# Reading a nanobody interface on a YchJ family protein

A glutamate stood out from a helix of the target, a YchJ family protein from Alkalimarinus, with charged side chains of the starting nanobody gathered around it. The effect of each replacement on binding was inferred from computed models of the complex, so neither structures nor outcomes were measured.

Target sequence: MTNNLKCPCGGDYAEQSLSYSECCEPFISGSAKPEHCEQLMRSRYTAYSLAKVDYLMATWHPSKQADLNRQELVQSAESTEWLRLEVVKSHQQGNNGVIEFNAWFKDSDGQGQKSEMKCLHETSRFEKVGEQWYYVDGDVESPGLSSSGLSKVGRNDPCPCGSGKKYKKCCG

Starting nanobody: EVQLVESGGGVVQPGGSLRLSCVASRIIVSRKVMAWYRQTPGNQRDWLATIFRQGFLEYADSVKGRFTVSRDNAKNTVYLQMNSLRPEDTALYYCRDELRDYWGQGTLVTVSS

Predicted complex (target, then binder):
Amino acid sequence: MTNNLKCPCGGDYAEQSLSYSECCEPFISGSAKPEHCEQLMRSRYTAYSLAKVDYLMATWHPSKQADLNRQELVQSAESTEWLRLEVVKSHQQGNNGVIEFNAWFKDSDGQGQKSEMKCLHETSRFEKVGEQWYYVDGDVESPGLSSSGLSKVGRNDPCPCGSGKKYKKCCG
Amino acid sequence: EVQLVESGGGVVQPGGSLRLSCVASRIIVSRKVMAWYRQTPGNQRDWLATIFRQGFLEYADSVKGRFTVSRDNAKNTVYLQMNSLRPEDTALYYCRDELRDYWGQGTLVTVSS
């Protein structure tokens, strides 16, 4: 099956705008493996955008998987509309990787209420175990008013990483 | 309460076409992962097609090229267009909110001469 829609991650891997089928679909479907942690990171962003929760769980580092709750991830994915991804820094050395990115989103609640566009800024850490890259964790600066640069996540807000936990119990 | 109501089933000759509809209430289908399944007597429900958020699609090999899933956000409705129907497509067809495990009651499709 060919999905010729532009990839949600922007498809700017190697400075090209790519379709989903050319960009993240091979990783999400499992027909290819990410060779760089940025490919994994972009595929996870795309999976959040499409609510492909099982992929998110499978690509979380094994040491973190015992704390995952599938229903909380479903709730987080369904309540968040991801709009745009900007990779700021991408670094990989050996079996370790760090990706710094901005991701813009709106909260969605199923009732059509207007929401303000917010920005998630995260520096995410990745580790290759065997032949597989995994997301480990990340340092999150507040999602909020994207134009101000002074946004903060409240301690009791849902964590913008999509774990389904309150910010204070996850990334805070 | 979430309701998924399928319609558009009926009797059709082999080679014919039908379009099934799944009208949803209390959820917004454009924000959901929605799927179509079918079931023949004595068997488990078989997955056919999924429409993801942003309109991305997946199909079972058995229906690729013959079935198309789509969505009309203004009508909060998911469709299954079925072409080149075969007798083995005779089944009860269901739509599902995949991640929440909500099912409709089904609509019967019979393909016979």

Residues were numbered sequentially along each chain, without an antibody numbering scheme. The glutamate was target E78. Every replacement was made in the binder and compared with the reference, the best design up to that step.

## The CDR2 turn and the helix around E78

The first step was Q54→N in CDR2, where the glutamine grazed target L5, P8, S49, L50 and W82. With Q54→N introduced, predicted affinity fell sharply. No reliable complex emerged. Asparagine keeps the amide but is one carbon shorter, so reach may have mattered.

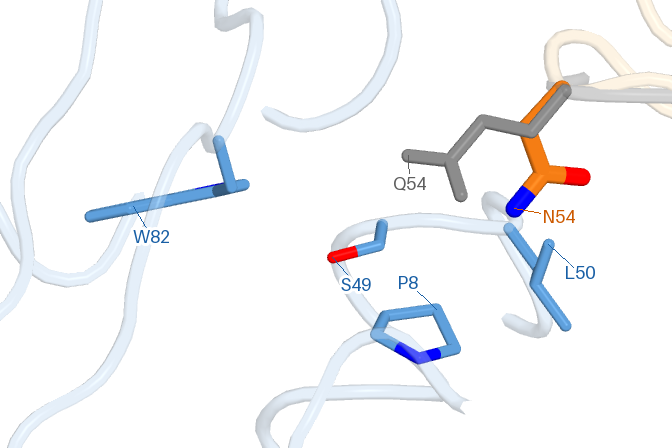
Q54→N near target P8, S49, L50 and W82, with the old side chain gray, the new one orange and target residues blue. Here and below, any dashes link polar atoms that lie close in one sampled model; the description keeps to bonds found in a majority of the models.

Next came K32→A in CDR1. The lysine lay against target E78 and formed a salt bridge with it. The variant's predicted affinity decreased greatly, and its placement became uncertain. Alanine has neither the length nor the charge to pair with the glutamate, which probably explained the loss.

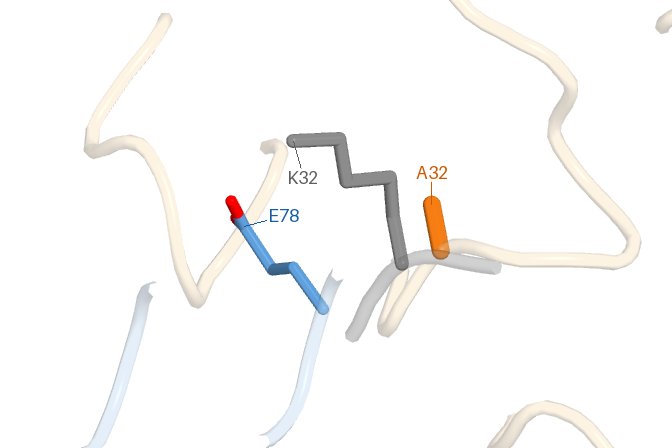
K32→A beside target E78.

In CDR3, R100→H replaced an arginine that rested on target V74, hydrogen-bonded to Q75 and formed a salt bridge with E78. The variant was predicted to bind less strongly than the reference. Histidine touched and hydrogen-bonded to E78, and binder R53 gained a bond to that residue's backbone. These apparently did not make up for losing the salt bridge and the V74 and Q75 contacts.

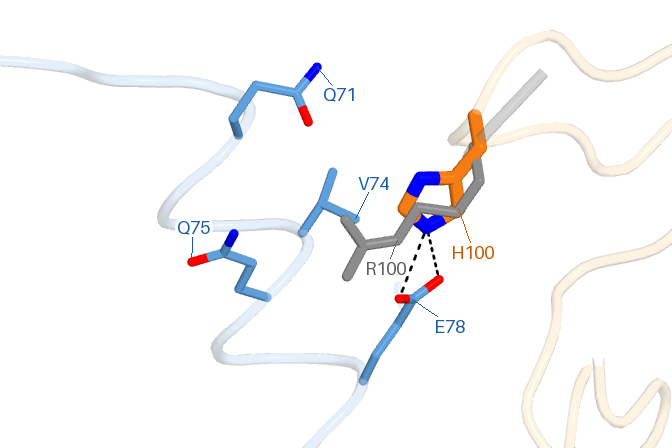
R100→H with target Q71, V74, Q75 and E78.

The neighbouring replacement, L99→F, changed a leucine nestled against target A51 and V74. With it introduced, modelled affinity dropped steeply. No dependable pose was found, so the cause stayed unclear, but added hydrophobic bulk alone was evidently not enough here.

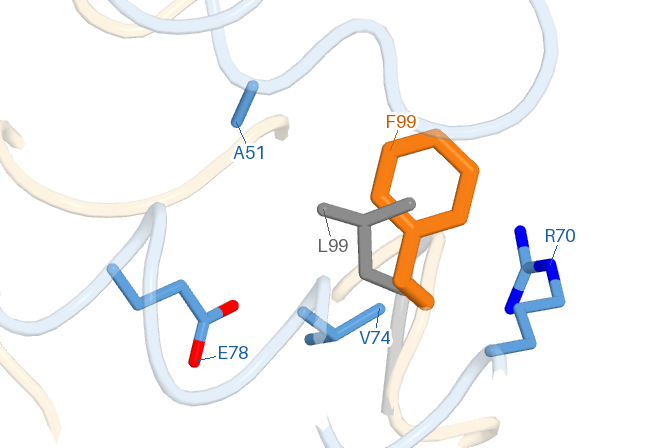
L99→F overlaid on the reference pose, with target A51, R70, V74 and E78.

## The N-terminal patch and the polar contacts

F56→Y added a hydroxyl to a CDR2 ring that sat against target N3, L5, P8, Y20 and L50. The variant's predicted affinity decreased. Tyrosine kept those contacts and bonded to the backbone of target K6, while binder R31 gained target G110 and binder Y59 lost target M1. The contacts did not clearly explain the decline, though this largely nonpolar patch may have disfavored a hydroxyl.

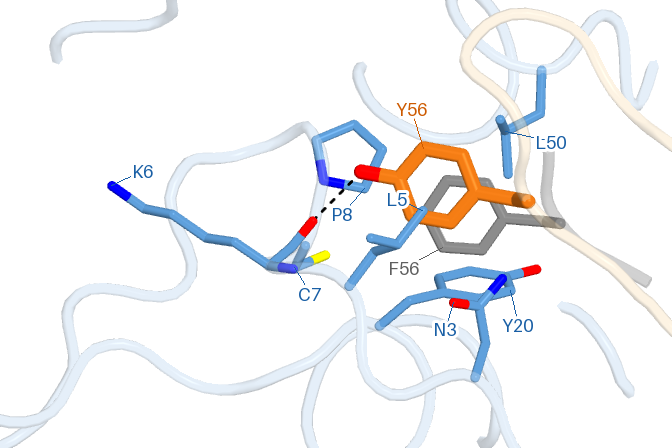
F56→Y among target N3, L5, K6, P8, Y20 and L50.

R53→Y replaced a CDR2 arginine that hydrogen-bonded to the backbone of target A77 and T80. The models suggested much weaker binding than for the reference and gave no trustworthy arrangement. Arginine can donate hydrogen bonds to backbone carbonyls from the end of a flexible chain, which tyrosine probably could not imitate.

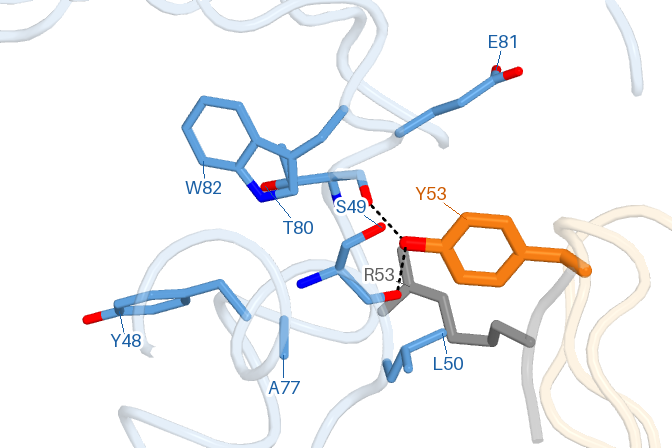
R53→Y near target L50, A77, T80 and W82.

D97→N neutralized a CDR3 aspartate lying close to the like charge of target E78. With this replacement, predicted affinity fell a long way, and the binder had no settled pose. Relieving repulsion might have been expected to help, and the target contacts offered no explanation. The aspartate may have supported the binder's own loop structure.

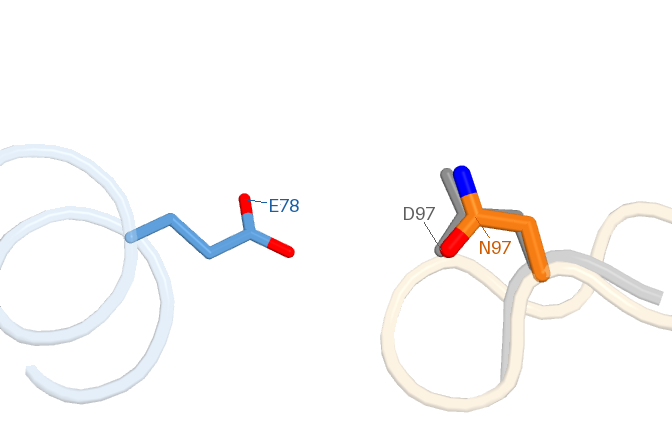
D97→N near target E78.

E58→F changed a CDR2 glutamate that touched target M1 and formed a salt bridge with K52. The variant's computed affinity decreased markedly. No convincing complex was obtained, plausibly because the ring removed the lysine's charged partner and put bulk in its place.

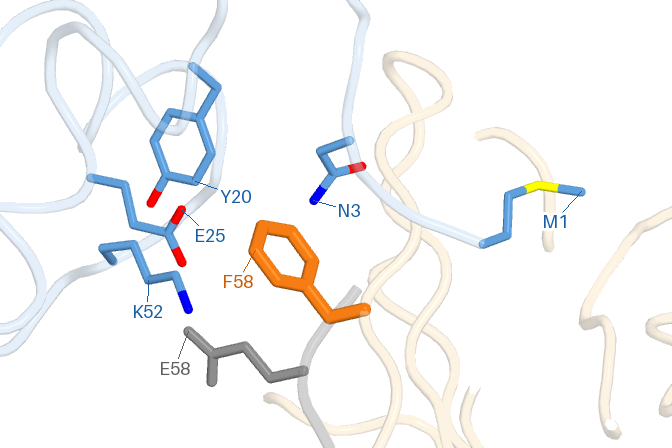
E58→F with target M1, N3, Y20, E25 and K52.

## The nonpolar surfaces and the CDR1 charge

The next step combined F56→L, L99→Y and R100→Y. Binder F56 had covered the patch around target Y20 and L50, L99 had touched A51 and V74, and R100 had engaged V74, Q75 and E78. The variant was predicted to bind more strongly and became the reference, with all three replacements carried forward.

Binder L56 lay against target N3, Y20, L50 and K52. Y99 contacted A51, V53, R70 and V74 and hydrogen-bonded to the backbone of A51 and V53, while its own backbone bonded to Q71. Y100 rested on V74 and bonded to E78, and binder R53 gained a main-chain bond with target L50. The Y99 hydroxyl offered bonds that phenylalanine could not make, a possible reason for their different results, but no single replacement could be credited.

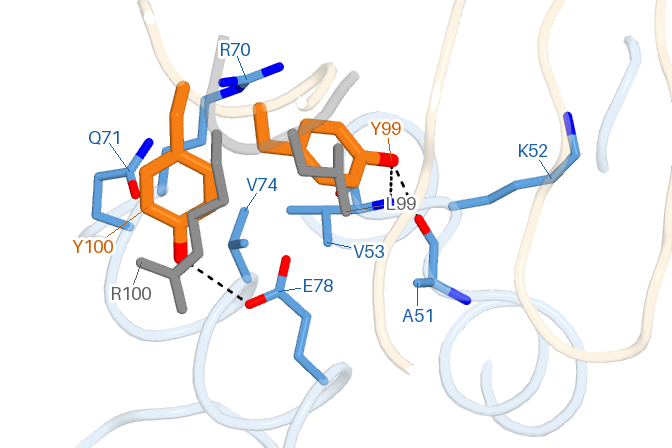
L99→Y and R100→Y with target A51, V53, R70, Q71, V74 and E78.

K32→R revisited the lysine that lay against target E78 and paired with its charge. With arginine introduced, predicted affinity rose, and this variant became the reference. The salt bridge persisted, and the backbone of binder V33 gained a bond to E78. Meanwhile binder R53 lost its bond to target A77, L56 its contact with K52, and Y100 its bond to E78. Arginine's broad guanidinium group may have suited the carboxylate better, although the contact changes were mixed.

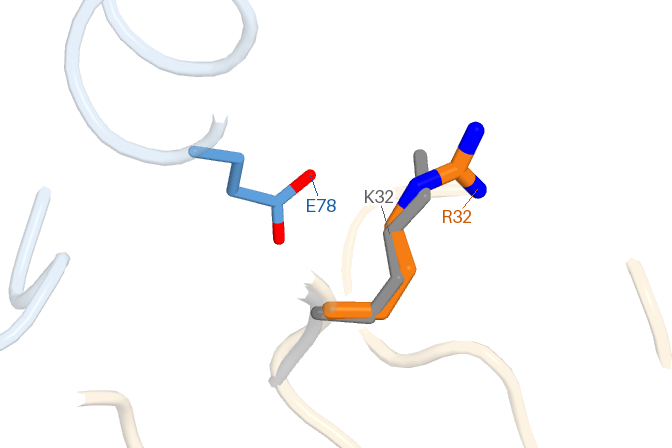
K32→R beside target E78.

## CDR2 against the stretch from S49 to K52

Q54→S shortened a glutamine that now rested on target L50. The variant's predicted affinity decreased drastically, with no credible pose. As with asparagine, a shorter polar side chain probably could not span the distance to the target.

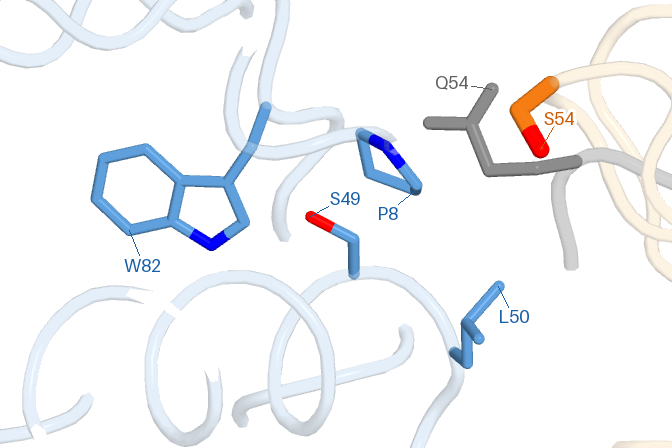
Q54→S near target P8, S49, L50 and W82.

F52→M replaced a CDR2 ring that leaned on target K52. The variant appeared in the predictions to bind far less strongly than the reference, and could not be placed reliably. Flexible methionine may have lacked the flat face that an aromatic ring offers a lysine side chain.

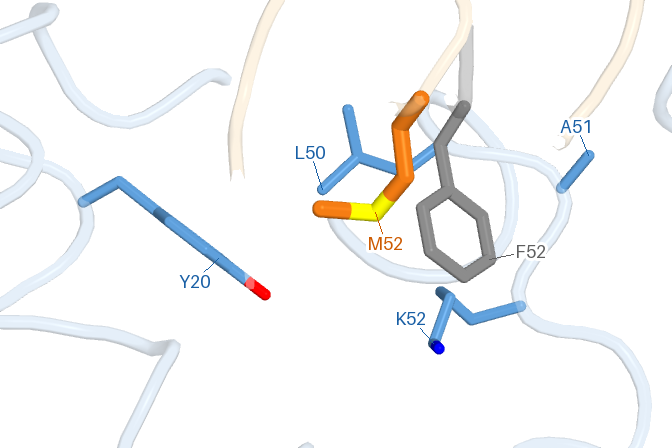
F52→M with target Y20, L50, A51 and K52.

F52→W changed the same phenylalanine against target K52. With tryptophan introduced, modelled affinity rose, and the replacement was carried into the reference. The larger ring covered A51 as well as K52, and binder Q54 gained a contact with target S49 and a bond to the backbone of W82. Binder V33 and R53 lost hydrogen bonds to E78, and binder E58 came near the like charge of target E25. Broader aromatic coverage and a better seated Q54 seemingly outweighed these costs.

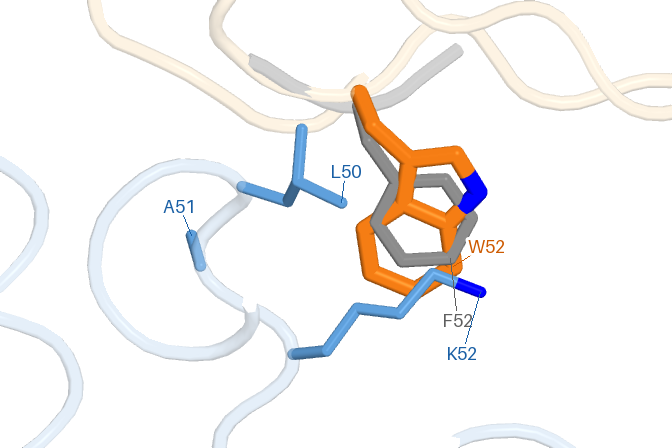
F52→W with target L50, A51 and K52.

## The CDR2 loop and its neighbours

I28→S, R53→L and L57→Y were made together. Binder I28 only brushed target Q111, and L57 only brushed N3. R53 lay against L50, A51 and E78, bonded to the backbone of T80, and shared a main-chain bond with L50. The variant's predicted affinity decreased severely, leaving no reliable pose. R53 had the most contacts to lose, but this step could not separate the effects.

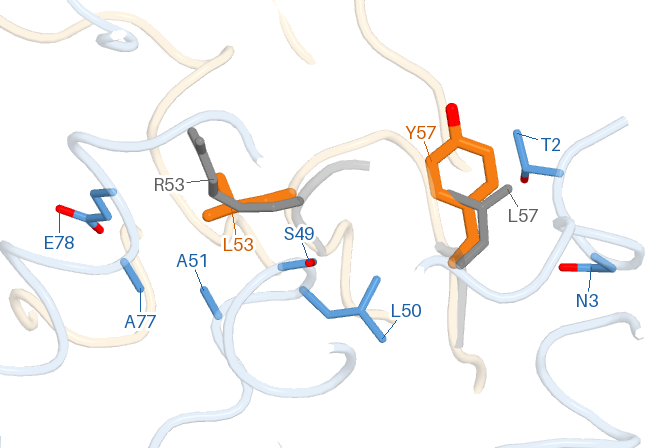
R53→L and L57→Y overlaid on the reference pose, with target N3, L50, A51, A77 and E78.

Another step joined V33→I, W52→I and G55→L. Binder V33 grazed target L50, A51 and E78, W52 covered A51 and K52, and G55 had no consistent contact. The variant was predicted to bind much more weakly, and its orientation was unresolved. Losing the ring at 52 echoed the methionine result, though crowding at 33 or a strained turn without glycine could also have contributed.

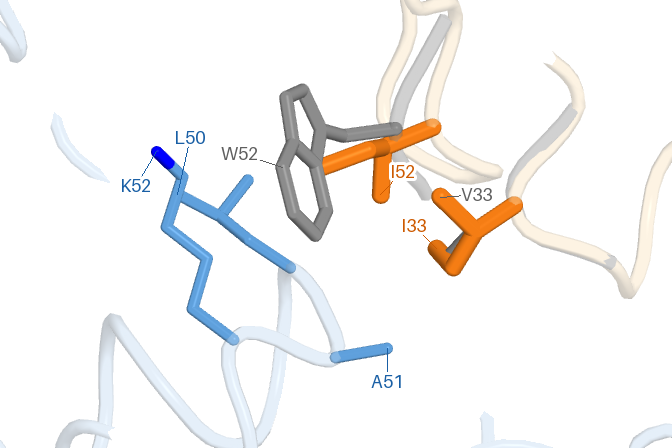
W52→I and V33→I overlaid on the reference pose, with target L50, A51 and K52.

R53→L was then made alone, removing the arginine that ran past target L50, A51 and E78 to the T80 backbone. With leucine introduced, predicted affinity plunged, and no dependable complex formed. This replacement was therefore sufficient for a loss like that of the earlier combination containing it. Together with the tyrosine result, it suggested a need for arginine's reach and hydrogen-bond donors.

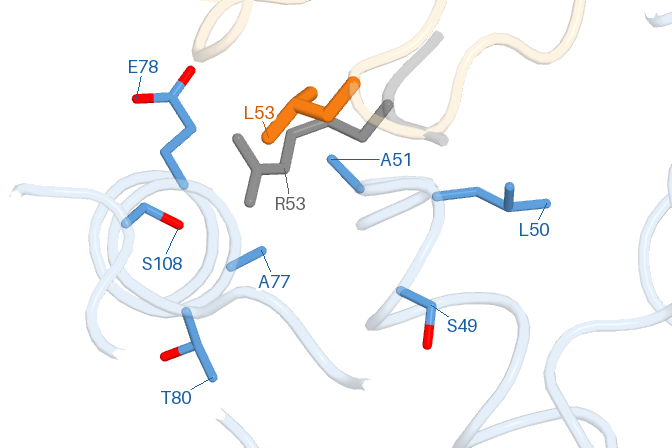
R53→L overlaid on the reference pose, with target L50, A51, A77, E78 and T80.

G55→H, L57→M and Y100→D came as a set. Binder G55 made no steady contact, L57 skimmed target N3, and Y100 lay on V74 and E78, again hydrogen-bonding to the glutamate. The variant's computed affinity decreased greatly, without a well-defined pose. Aspartate would have brought a negative charge near E78 and uncovered V74, but the other replacements could have shared responsibility.

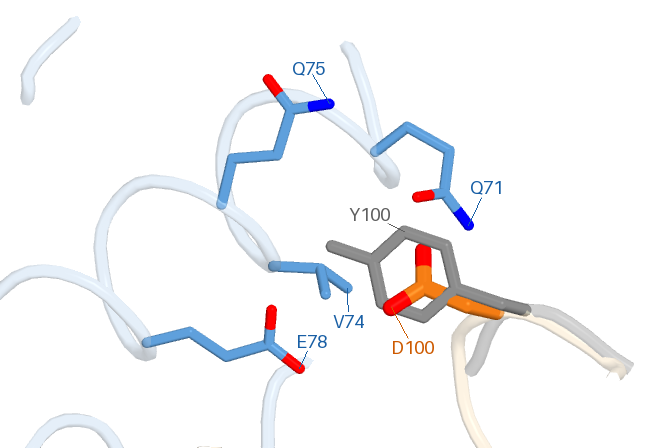
Y100→D overlaid on the reference pose, with target Q71, V74, Q75 and E78.

L57→Y was also tested alone, at the leucine that made glancing contact with target N3. The variant was predicted to bind about as strongly as the reference, which was retained. Tyrosine likewise only brushed N3, and binder R53 regained a bond to the E78 backbone. Position 57 probably lay too far toward the rim for this change to matter.

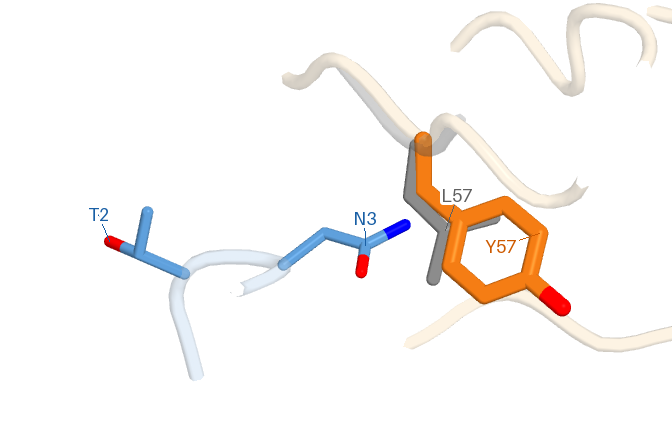
L57→Y near target T2 and N3.

## What the target asked of a binder

The best design carried K32→R, F52→W, F56→L, L99→Y and R100→Y. It was predicted to bind far more strongly than the starting nanobody, with a confidently modelled interface.

Final nanobody: EVQLVESGGGVVQPGGSLRLSCVASRIIVSRRVMAWYRQTPGNQRDWLATIWRQGLLEYADSVKGRFTVSRDNAKNTVYLQMNSLRPEDTALYYCRDEYYDYWGQGTLVTVSS

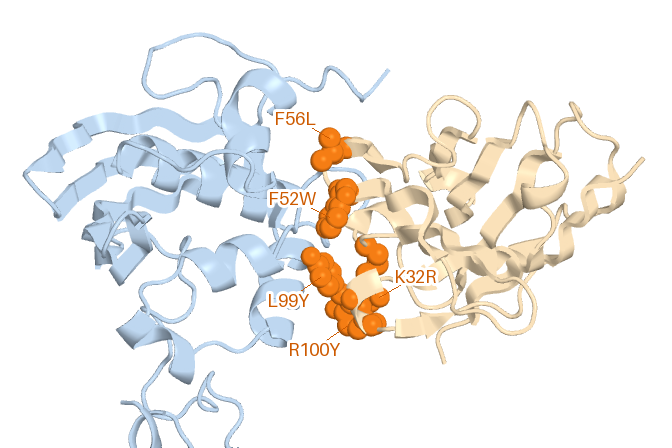
The final complex, with the target pale blue, the binder pale orange and side chains that differ from the start as orange spheres.

The predictions favored a long positive side chain at binder position 32, preferably arginine, to pair with target E78. In CDR2 they favored a broad aromatic ring at 52 over target A51 and K52, arginine at 53 reaching the T80 backbone, and glutamine at 54 reaching the W82 backbone. Binder E58 supplied a negative partner for target K52.

Leucine at 56, against target L5, Y20 and L50, and tyrosines at 99 and 100 were favored as a group. Both tyrosines covered target V74, with Y99 bonding to the backbone of A51 and V53 and Y100 to E78. Position 57 tolerated tyrosine without predicted gain.

The models disfavored shortening Q54, giving up the ring at 52, and removing the charges at 32, 53 or 58. They also argued against tyrosine at 56, phenylalanine at 99 and histidine at 100 as single replacements, and against turning D97 into asparagine despite its closeness to target E78.